Researcher: The target is a CdiI immunity protein domain-containing protein from Ancalomicrobiaceae, possibly just one domain of it. The binder is a nanobody, numbered sequentially along its chain.

Target: MKIPPYFQRASEGFYQGALEYGGHTVEDCVGFGVGSVPQSQCPTLLEWLDFLIASPPEVVAEAWSSLRCEYDWEDPEFIRDILRQMRELCAHRVATGGGGMPG

Starting nanobody: QVQLQESGGGLVQAGGSLRLSCTYSGQTISLAVLGWFRQAPGKERETVATIRPLSGTAQYADAVKGRFTISRDNAKDTVYLEMNSLKPEDTAVYYCASGDASRRSKEFDNWGQGTQVTVSS

Predicted structure:
């Protein structure tokens, strides 16, 4: 499956050893990756994530397996939970930063 | 090496409540699927409740829905089973278990030694 660059970038928060040896939570890794996506791309990333989260299990698993990611997770429902956390942060960034500067 | 230790079993009257704990050591439980299982004498081991990592979504056997609650505290590496409105048919050895939530096959690889729950009429 062809992977958009902003989805690849979002996944890069899950670097080798981050969860096992780096002392990071999934929330931390989501923050590293999604937080590095340029603010202007967050609306497009949000649409992509919404598409994947609503997709059949085989599509979810194929999308994740197409990433260059050290975490080769297989279970579509586990992956969907990761995608939901990415989506939540991405949506927050769209709501607070993608529409303009606060006050 | 993952190790699981159950506690909190005992004798309780029907209609009573009991809270089981399972402490996990050797690695964090943050990415594990955790479960409680039970086996009554002469019966097959059955799933009681499971809880996914991340979302924390729980699933329950029909026989315990509305009466039992599974929860996890990742900071303490502990999973709980709160059992309310206990019935004599809940009498069993209860086991906690963990597995790798990220794999297509949901095999529970690590098991505790079990704790006896006896519900008297």
């Amino acid at each position: 499956m062809k992977i958009p660059p902003y989805f690849q970038r979002a996944s890069e928060g899950f670097y080798q050893g981050a969860l096992e040896y780096g002392g990071h939570t999934v929330e931390d890794c989501v923050g590293f990756g999604v937080g590095s996506v340029p603010q202007s791309q967050c609306p497009t990333l949000l649409e992509w994530l919404d598409f994947l989260i609503a997709s059949p299990p085989e599509v979810v698993a194929e999308a994740w397996s197409s990433l260059r990611c050290e975490y080769d997770w297989e279970d579509p429902e586990f992956i969907r939970d990761i995608l939901r956390q990415m989506r939540e942060l991405c949506a927050h960034r769209v709501a607070t930063g993608g529409g303009g500067m606060p006050g | 090496q993952v190790q699981l230790q159950e506690s909190g079993g005992g004798l309780v009257q029907a209609g009573g409540s009991l809270r089981l704990s399972c402490t996990y050591s050797g690695q964090t439980i943050s990415l594990a699927v955790l479960g409680w299982f039970r086996q009554a004498p002469g019966k097959e081991r059955e799933t009681v409740a499971t809880i996914r990592p991340l979302s924390g979504t729980a699933q329950y056997a029909d026989a315990v829905k509305g009466r039992f609650t599974i929860s996890r505290d990742n900071a303490k590496d502990t999973v709980y089973l709160e059992m309310n409105s206990l019935k004599p048919e809940d009498t069993a050895v209860y086991y906690c278990a963990s597995g790798d939530a990220s794999r297509r096959s949901k095999e529970f690889d690590n098991w505790g030694q079990g704790t006896q729950v006896t519900v008297s009429s």

What is the site like?

Modeller: It combines helical target residues, including Leu19, Val26, Phe78, Asp81 and Ile82, with a loop carrying Trp73, Glu74 and Asp75. All structures and changes in binding here come from computation, not measurement.

Researcher: The first trial is L31W, in CDR1. The binder's Leu31 rests against the target's Leu19 and Phe78. What happens?

Modeller: The edit is predicted to be harmful, and no reliable pose emerges. Tryptophan may be too bulky for that space.

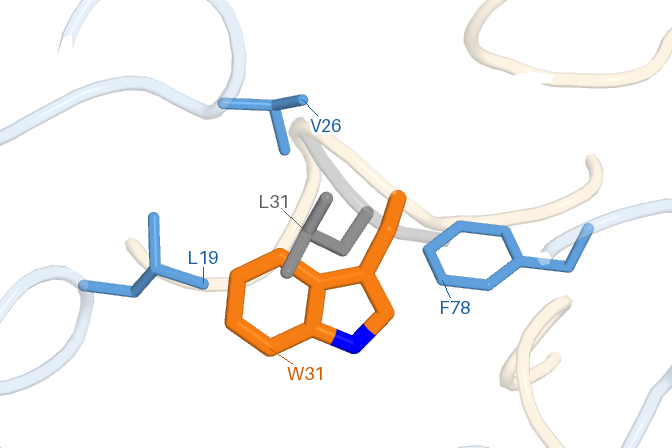
L31W with target Leu19, Val26 and Phe78; in the close-ups, old side chains are gray, new ones orange and target residues blue. Dashes in these pictures mark polar contacts in a single prediction; a bond that most other predictions lack is treated as absent in the text.

Researcher: What about S102I, in CDR3? Ser102 touches the target's Trp73 and Phe78, and forms backbone-to-backbone hydrogen bonds with Glu74 and Asp75.

Modeller: A predicted loss, with the binder's placement uncertain. A larger, purely hydrophobic side chain may fit poorly where the backbones meet.

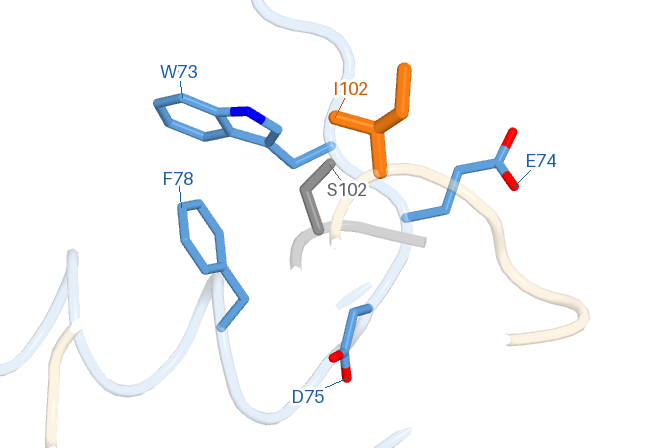
S102I with target Trp73, Glu74, Asp75 and Phe78.

Researcher: And R104N? Arg104, also in CDR3, lies against the target's Glu74 and hydrogen-bonds to it through backbone.

Modeller: That is predicted to be harmless but no help, so it is not kept. Asn104 only grazes Asp75, suggesting that arginine's contacts here are dispensable.

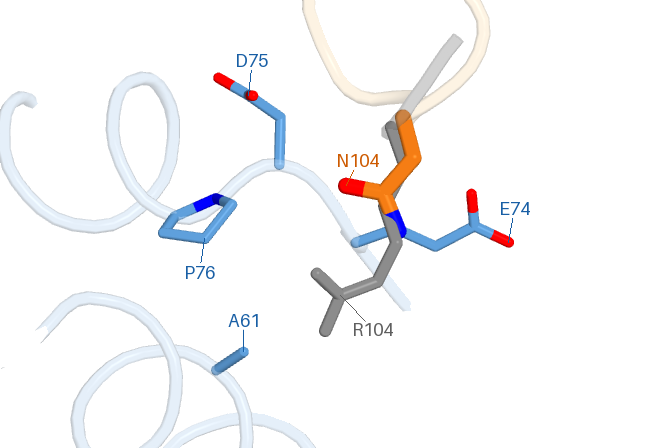
R104N with target Ala61, Glu74, Asp75 and Pro76.

Researcher: S102T returns to the serine beside the target's Trp73 and Phe78. How does it fare?

Modeller: The modelled interface improves, making this the best design so far. Thr102 keeps serine's contacts and both backbone bonds, although the binder's Ala101 loses Phe78. The added methyl probably fits snugly by the aromatic rings while the hydroxyl is retained.

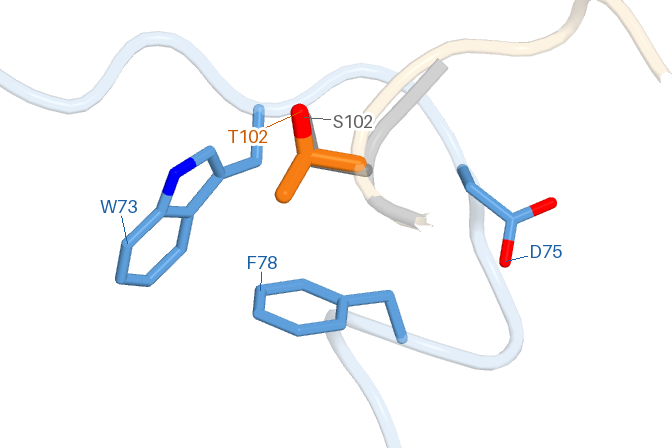
S102T with target Trp73, Asp75 and Phe78.

Researcher: With Thr102 in place, what does L31P do to the leucine lying against the target's Phe78?

Modeller: It comes out far behind in the prediction, with no dependable pose. Proline lacks leucine's reach and may distort CDR1.

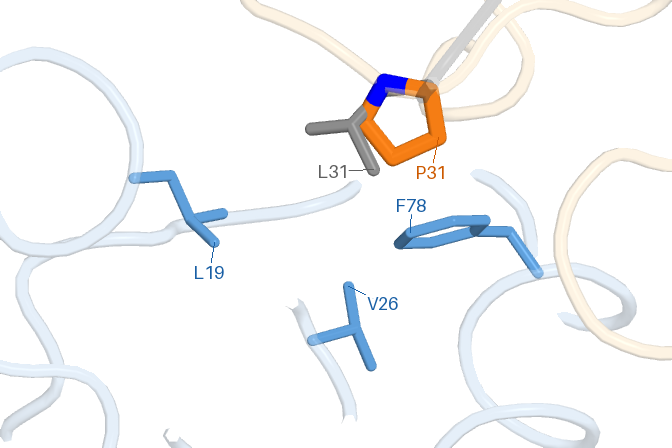
L31P with target Leu19, Val26 and Phe78.

Researcher: T57D changes a CDR2 threonine that makes no lasting contact with the target. Any effect?

Modeller: It is predicted to be helpful and joins the best design so far. Asp57 makes no lasting contact either, so contacts do not explain the gain.

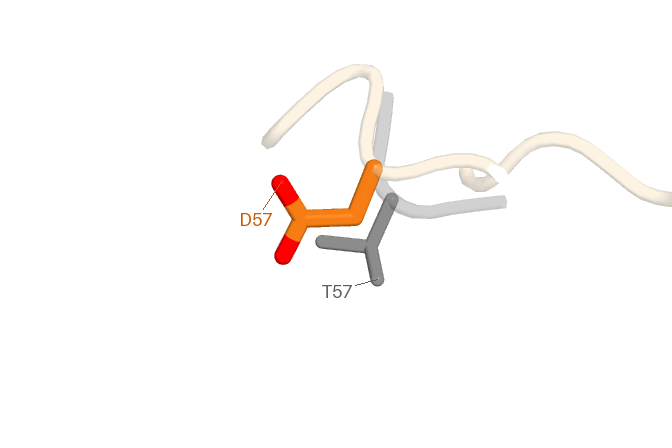
T57D, with no target residue close enough to draw.

Researcher: Next is L54P. Leu54, in CDR2, nestles among the target's Val26, Phe78, Asp81 and Ile82.

Modeller: The modelled interface deteriorates. Pro54 keeps the other partners but misses Val26, probably because it is shorter. The binder's Ser55 gains a hydrogen bond to Asp81, while its Arg52 loses a salt bridge with Asp75.

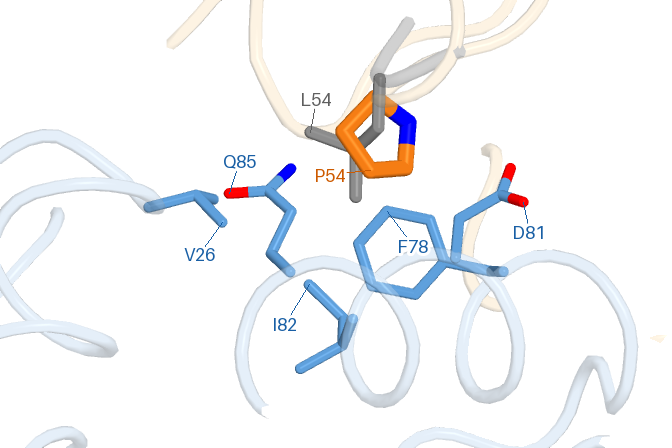
L54P with target Val26, Phe78, Asp81, Ile82 and Gln85.

Researcher: What about L31I with S55N? Leu31 meets the target's Leu19 and Phe78, while Ser55 just brushes Asp81.

Modeller: The pair comes out behind in the prediction, and the pose shifts. Asn55 contacts and hydrogen-bonds to Asp81, but Ile31 hardly reaches Phe78. The binder's Ile29, Ala32 and Ala101 gain contacts, while Pro53 loses Phe78 and Thr102 loses Trp73 and its Glu74 bond. The shift may cost more than the new bond supplies, though neither edit is isolated.

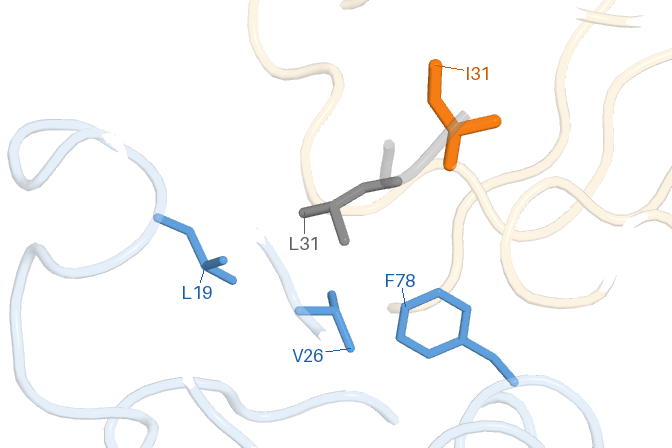
L31I with target Leu19, Val26 and Phe78.

Researcher: And T102L, where threonine touches the target's Trp73 and Phe78 and pairs with the loop backbone?

Modeller: A large predicted loss, with no trustworthy pose. Leucine drops the hydroxyl and probably crowds the backbone pairing.

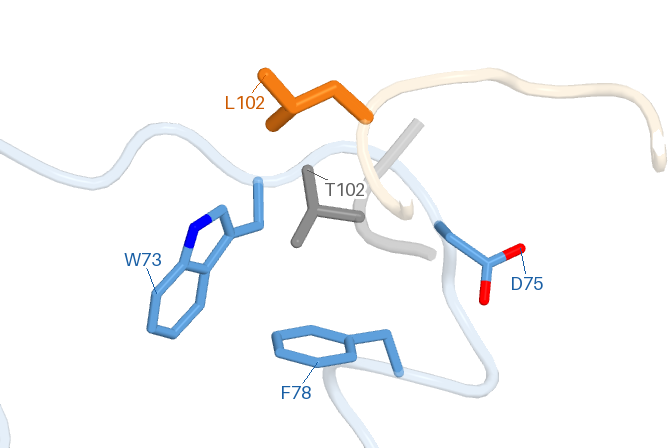
T102L laid onto the earlier design's pose, with target Trp73, Asp75 and Phe78.

Researcher: T102Y with R104V replaces that same threonine and the arginine now resting on the target's Glu74 and Pro76. What follows?

Modeller: Together they are predicted to destabilize the complex severely, and the pose is unresolved. Tyrosine's bulk is a plausible cause, but valine may contribute.

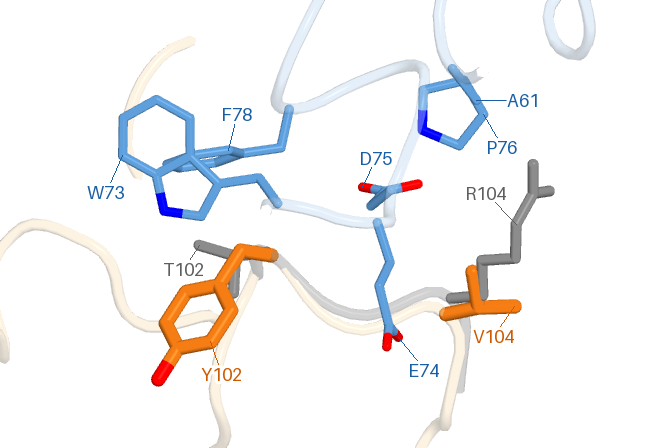
T102Y and R104V with target Ala61, Trp73, Glu74, Asp75, Pro76 and Phe78.

Researcher: How about S55D with T102A? Ser55 skims the target's Asp81, and Thr102 sits against Trp73 and Phe78.

Modeller: The modelled interface deteriorates sharply, leaving no convincing placement. Asp55 could repel Asp81, and alanine gives up threonine's hydroxyl and methyl. Either could be responsible.

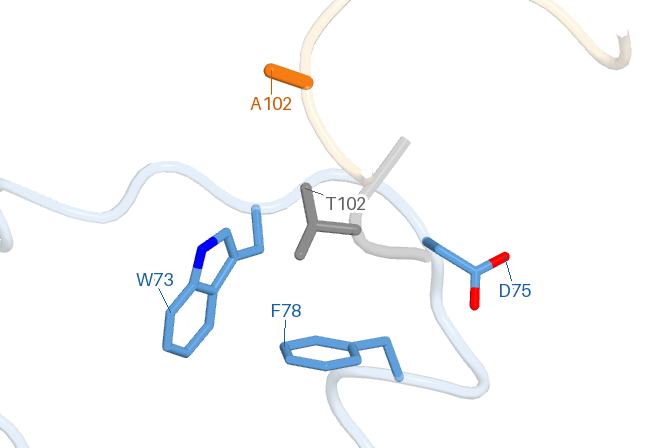
T102A laid onto the earlier design's pose, with target Trp73, Asp75 and Phe78.

Researcher: Now R52L with R104S. Arg52, in CDR2, forms a salt bridge with the target's Asp75, and Arg104 contacts Glu74 and Pro76.

Modeller: This is predicted to be harmful. Leu52 has no stable partner, while Ser104 makes a backbone hydrogen bond to Glu74. Since asparagine is tolerated at 104, the missing salt bridge is the likelier cause, though that is an inference.

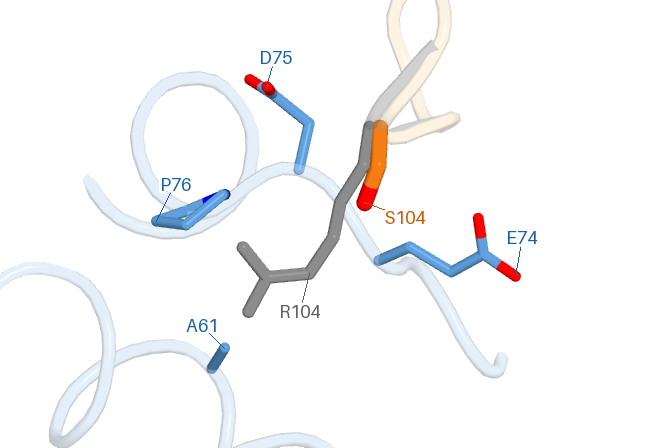
R104S with target Ala61, Glu74, Asp75 and Pro76.

Researcher: And R103Y with R104S? Arg103 forms salt bridges with the target's Asp72 and Glu74, lies along Glu74 and hydrogen-bonds to the Asp72 backbone. Arg104 touches Glu74 and Pro76.

Modeller: The pair falls far behind in the prediction, without a credible pose. Removing both positive charges beside an acidic loop probably weakens the attraction.

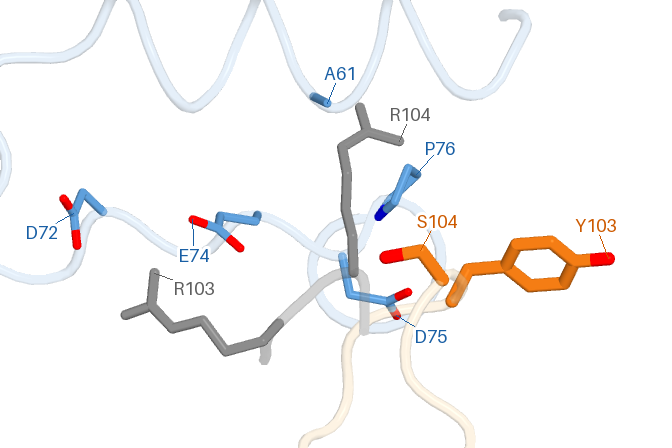
R103Y and R104S laid onto the earlier design's pose, with target Ala61, Asp72, Glu74, Asp75 and Pro76.

Researcher: What of P53V with G99A? Pro53, in CDR2, touches the target's Phe78, while Gly99, in CDR3, has no regular partner.

Modeller: They are predicted to stabilize the complex, and both enter the best design so far. Neither new residue holds a contact, but the binder's Ala101 regains Phe78. The loops may settle differently, though the credit cannot be assigned to either edit.

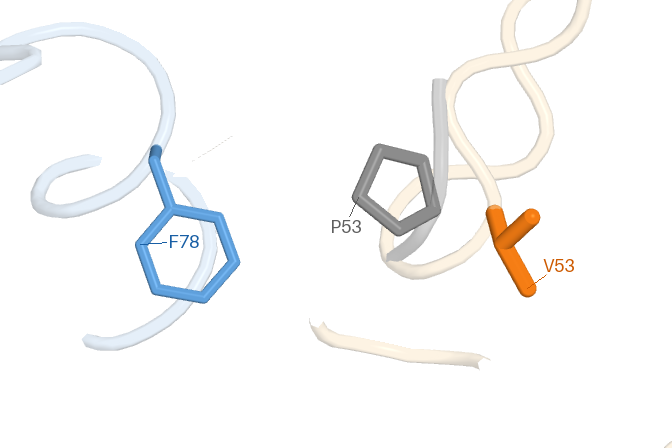
P53V with target Phe78.

Researcher: From there, R104Y with K106F? Arg104 contacts the target's Glu74 and Pro76, and Lys106 forms a salt bridge with Asp75.

Modeller: A predicted loss. Tyr104 reaches the target's Pro57, Glu58, Ala61 and Pro76 and hydrogen-bonds to the Glu58 backbone, but Phe106 scarcely meets Asp75. The binder's Ile29 and Ser30 gain contacts, while Leu31 loses both partners and Thr102 loses Trp73. The new contacts apparently cannot replace the central packing and salt bridge.

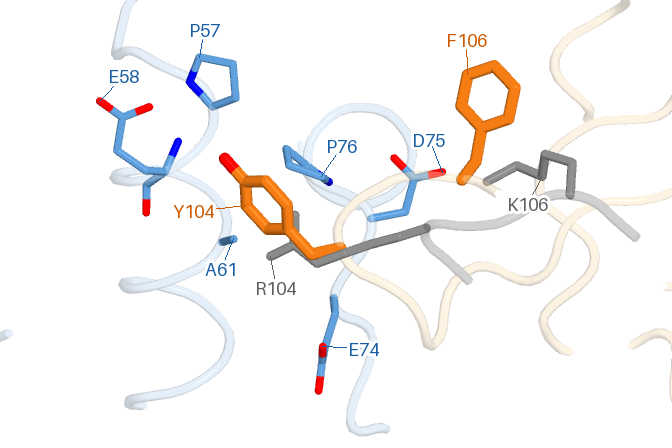
R104Y and K106F with target Pro57, Glu58, Ala61, Glu74, Asp75 and Pro76.

Researcher: What does T102F do, given threonine's contacts with the target's Trp73 and Phe78 and its bonds to the loop backbone?

Modeller: It comes out behind in the prediction. Phe102 lies against Asp72 and Trp73, without the backbone bonds. The binder's Leu31 loses Leu19 and Phe78, which Ile29 and Ala32 pick up. The ring seems to force a poorer arrangement.

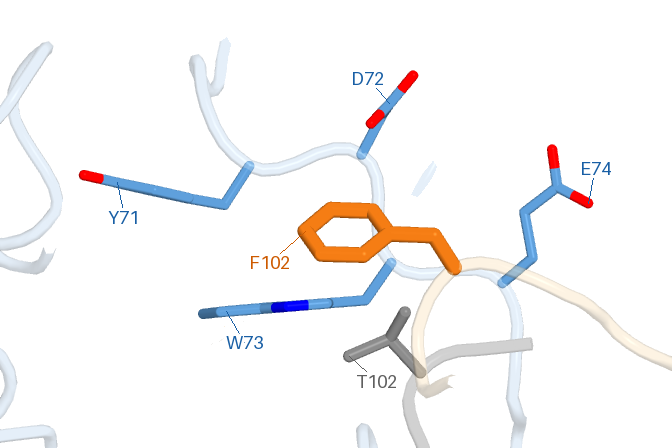
T102F with target Tyr71, Asp72, Trp73 and Glu74, the old binder laid onto the new pose.

Researcher: And L31S, at the leucine spanning the target's Leu19 and Phe78?

Modeller: It is predicted to be very harmful. Ser31 still touches Phe78 but not Leu19, although the binder's Leu54 gains Gln85. A small polar residue probably covers this hydrophobic patch poorly.

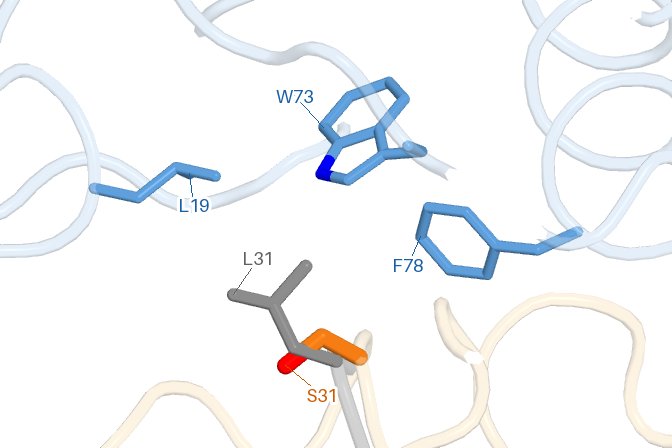
L31S with target Leu19, Trp73 and Phe78.

Researcher: T102S restores the original residue where threonine meets the target's Trp73, Phe78 and loop backbone. What happens?

Modeller: The modelled interface deteriorates. Ser102 only grazes Trp73 and Glu74, and the backbone bonds disappear. That supports the idea that threonine's methyl helps seat the loop.

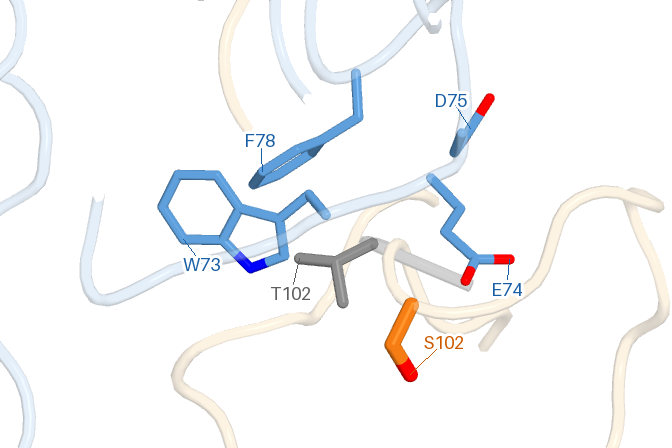
T102S with target Trp73, Glu74, Asp75 and Phe78.

Researcher: What about L54A with R104Y? Leu54 contacts the target's Val26, Phe78, Asp81 and Ile82, and Arg104 contacts Glu74 and Pro76.

Modeller: The predicted loss is large, and no pose is dependable. Alanine probably leaves a gap among those helical residues, though tyrosine may share the blame.

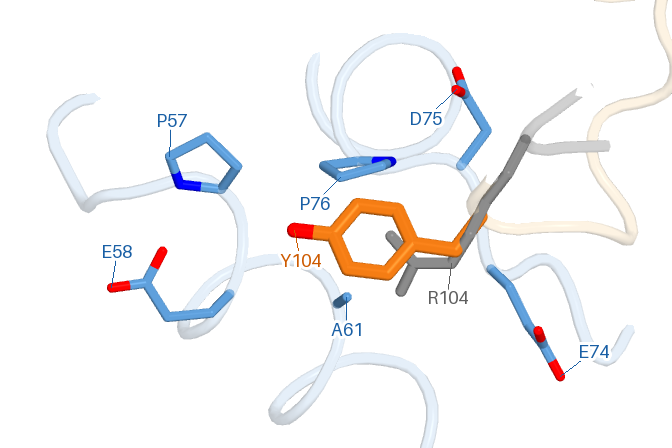
R104Y with target Pro57, Glu58, Ala61, Glu74, Asp75 and Pro76.

Researcher: Which design is best overall?

Modeller: The one carrying P53V, T57D, G99A and S102T. It comes out far ahead of the start in the prediction, with moderate confidence in its interface.

Final nanobody: QVQLQESGGGLVQAGGSLRLSCTYSGQTISLAVLGWFRQAPGKERETVATIRVLSGDAQYADAVKGRFTISRDNAKDTVYLEMNSLKPEDTAVYYCASADATRRSKEFDNWGQGTQVTVSS

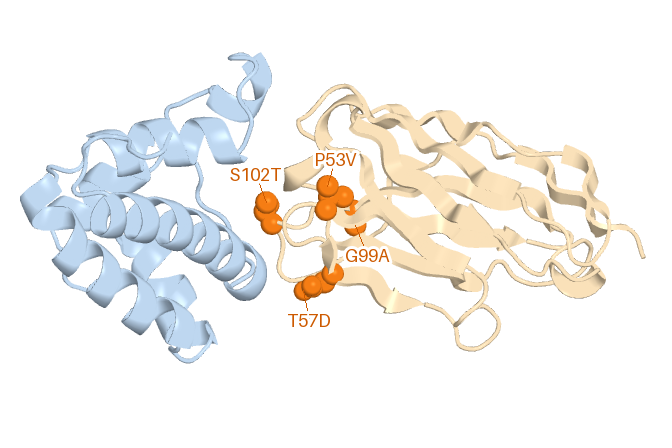
The final complex, with the target pale blue, the binder pale orange and side chains that differ from the start as orange spheres.

Researcher: So what does this target want from a binder?

Modeller: The predictions favor hydrophobic cover around the target's Phe78. The binder's Leu31 spans Leu19 and Phe78, Leu54 reaches from Phe78 to Val26 and Ile82, and Ala101 adds contact. At binder position 102 they favor threonine, compact enough to sit by Trp73 and Phe78 while its backbone pairs with Glu74 and Asp75.

They also appear to favor positive charge by that acidic loop, with Arg52 and Lys106 bridging to Asp75 and Arg103 beside Glu74, although these are only changed in paired edits. Position 104 tolerates asparagine. Asp57, and Val53 with Ala99, are favored without lasting contacts of their own.

The predictions argue against bulk at 102, replacing either leucine, stripping the positive charges, and gaining peripheral contacts at the expense of the central ones.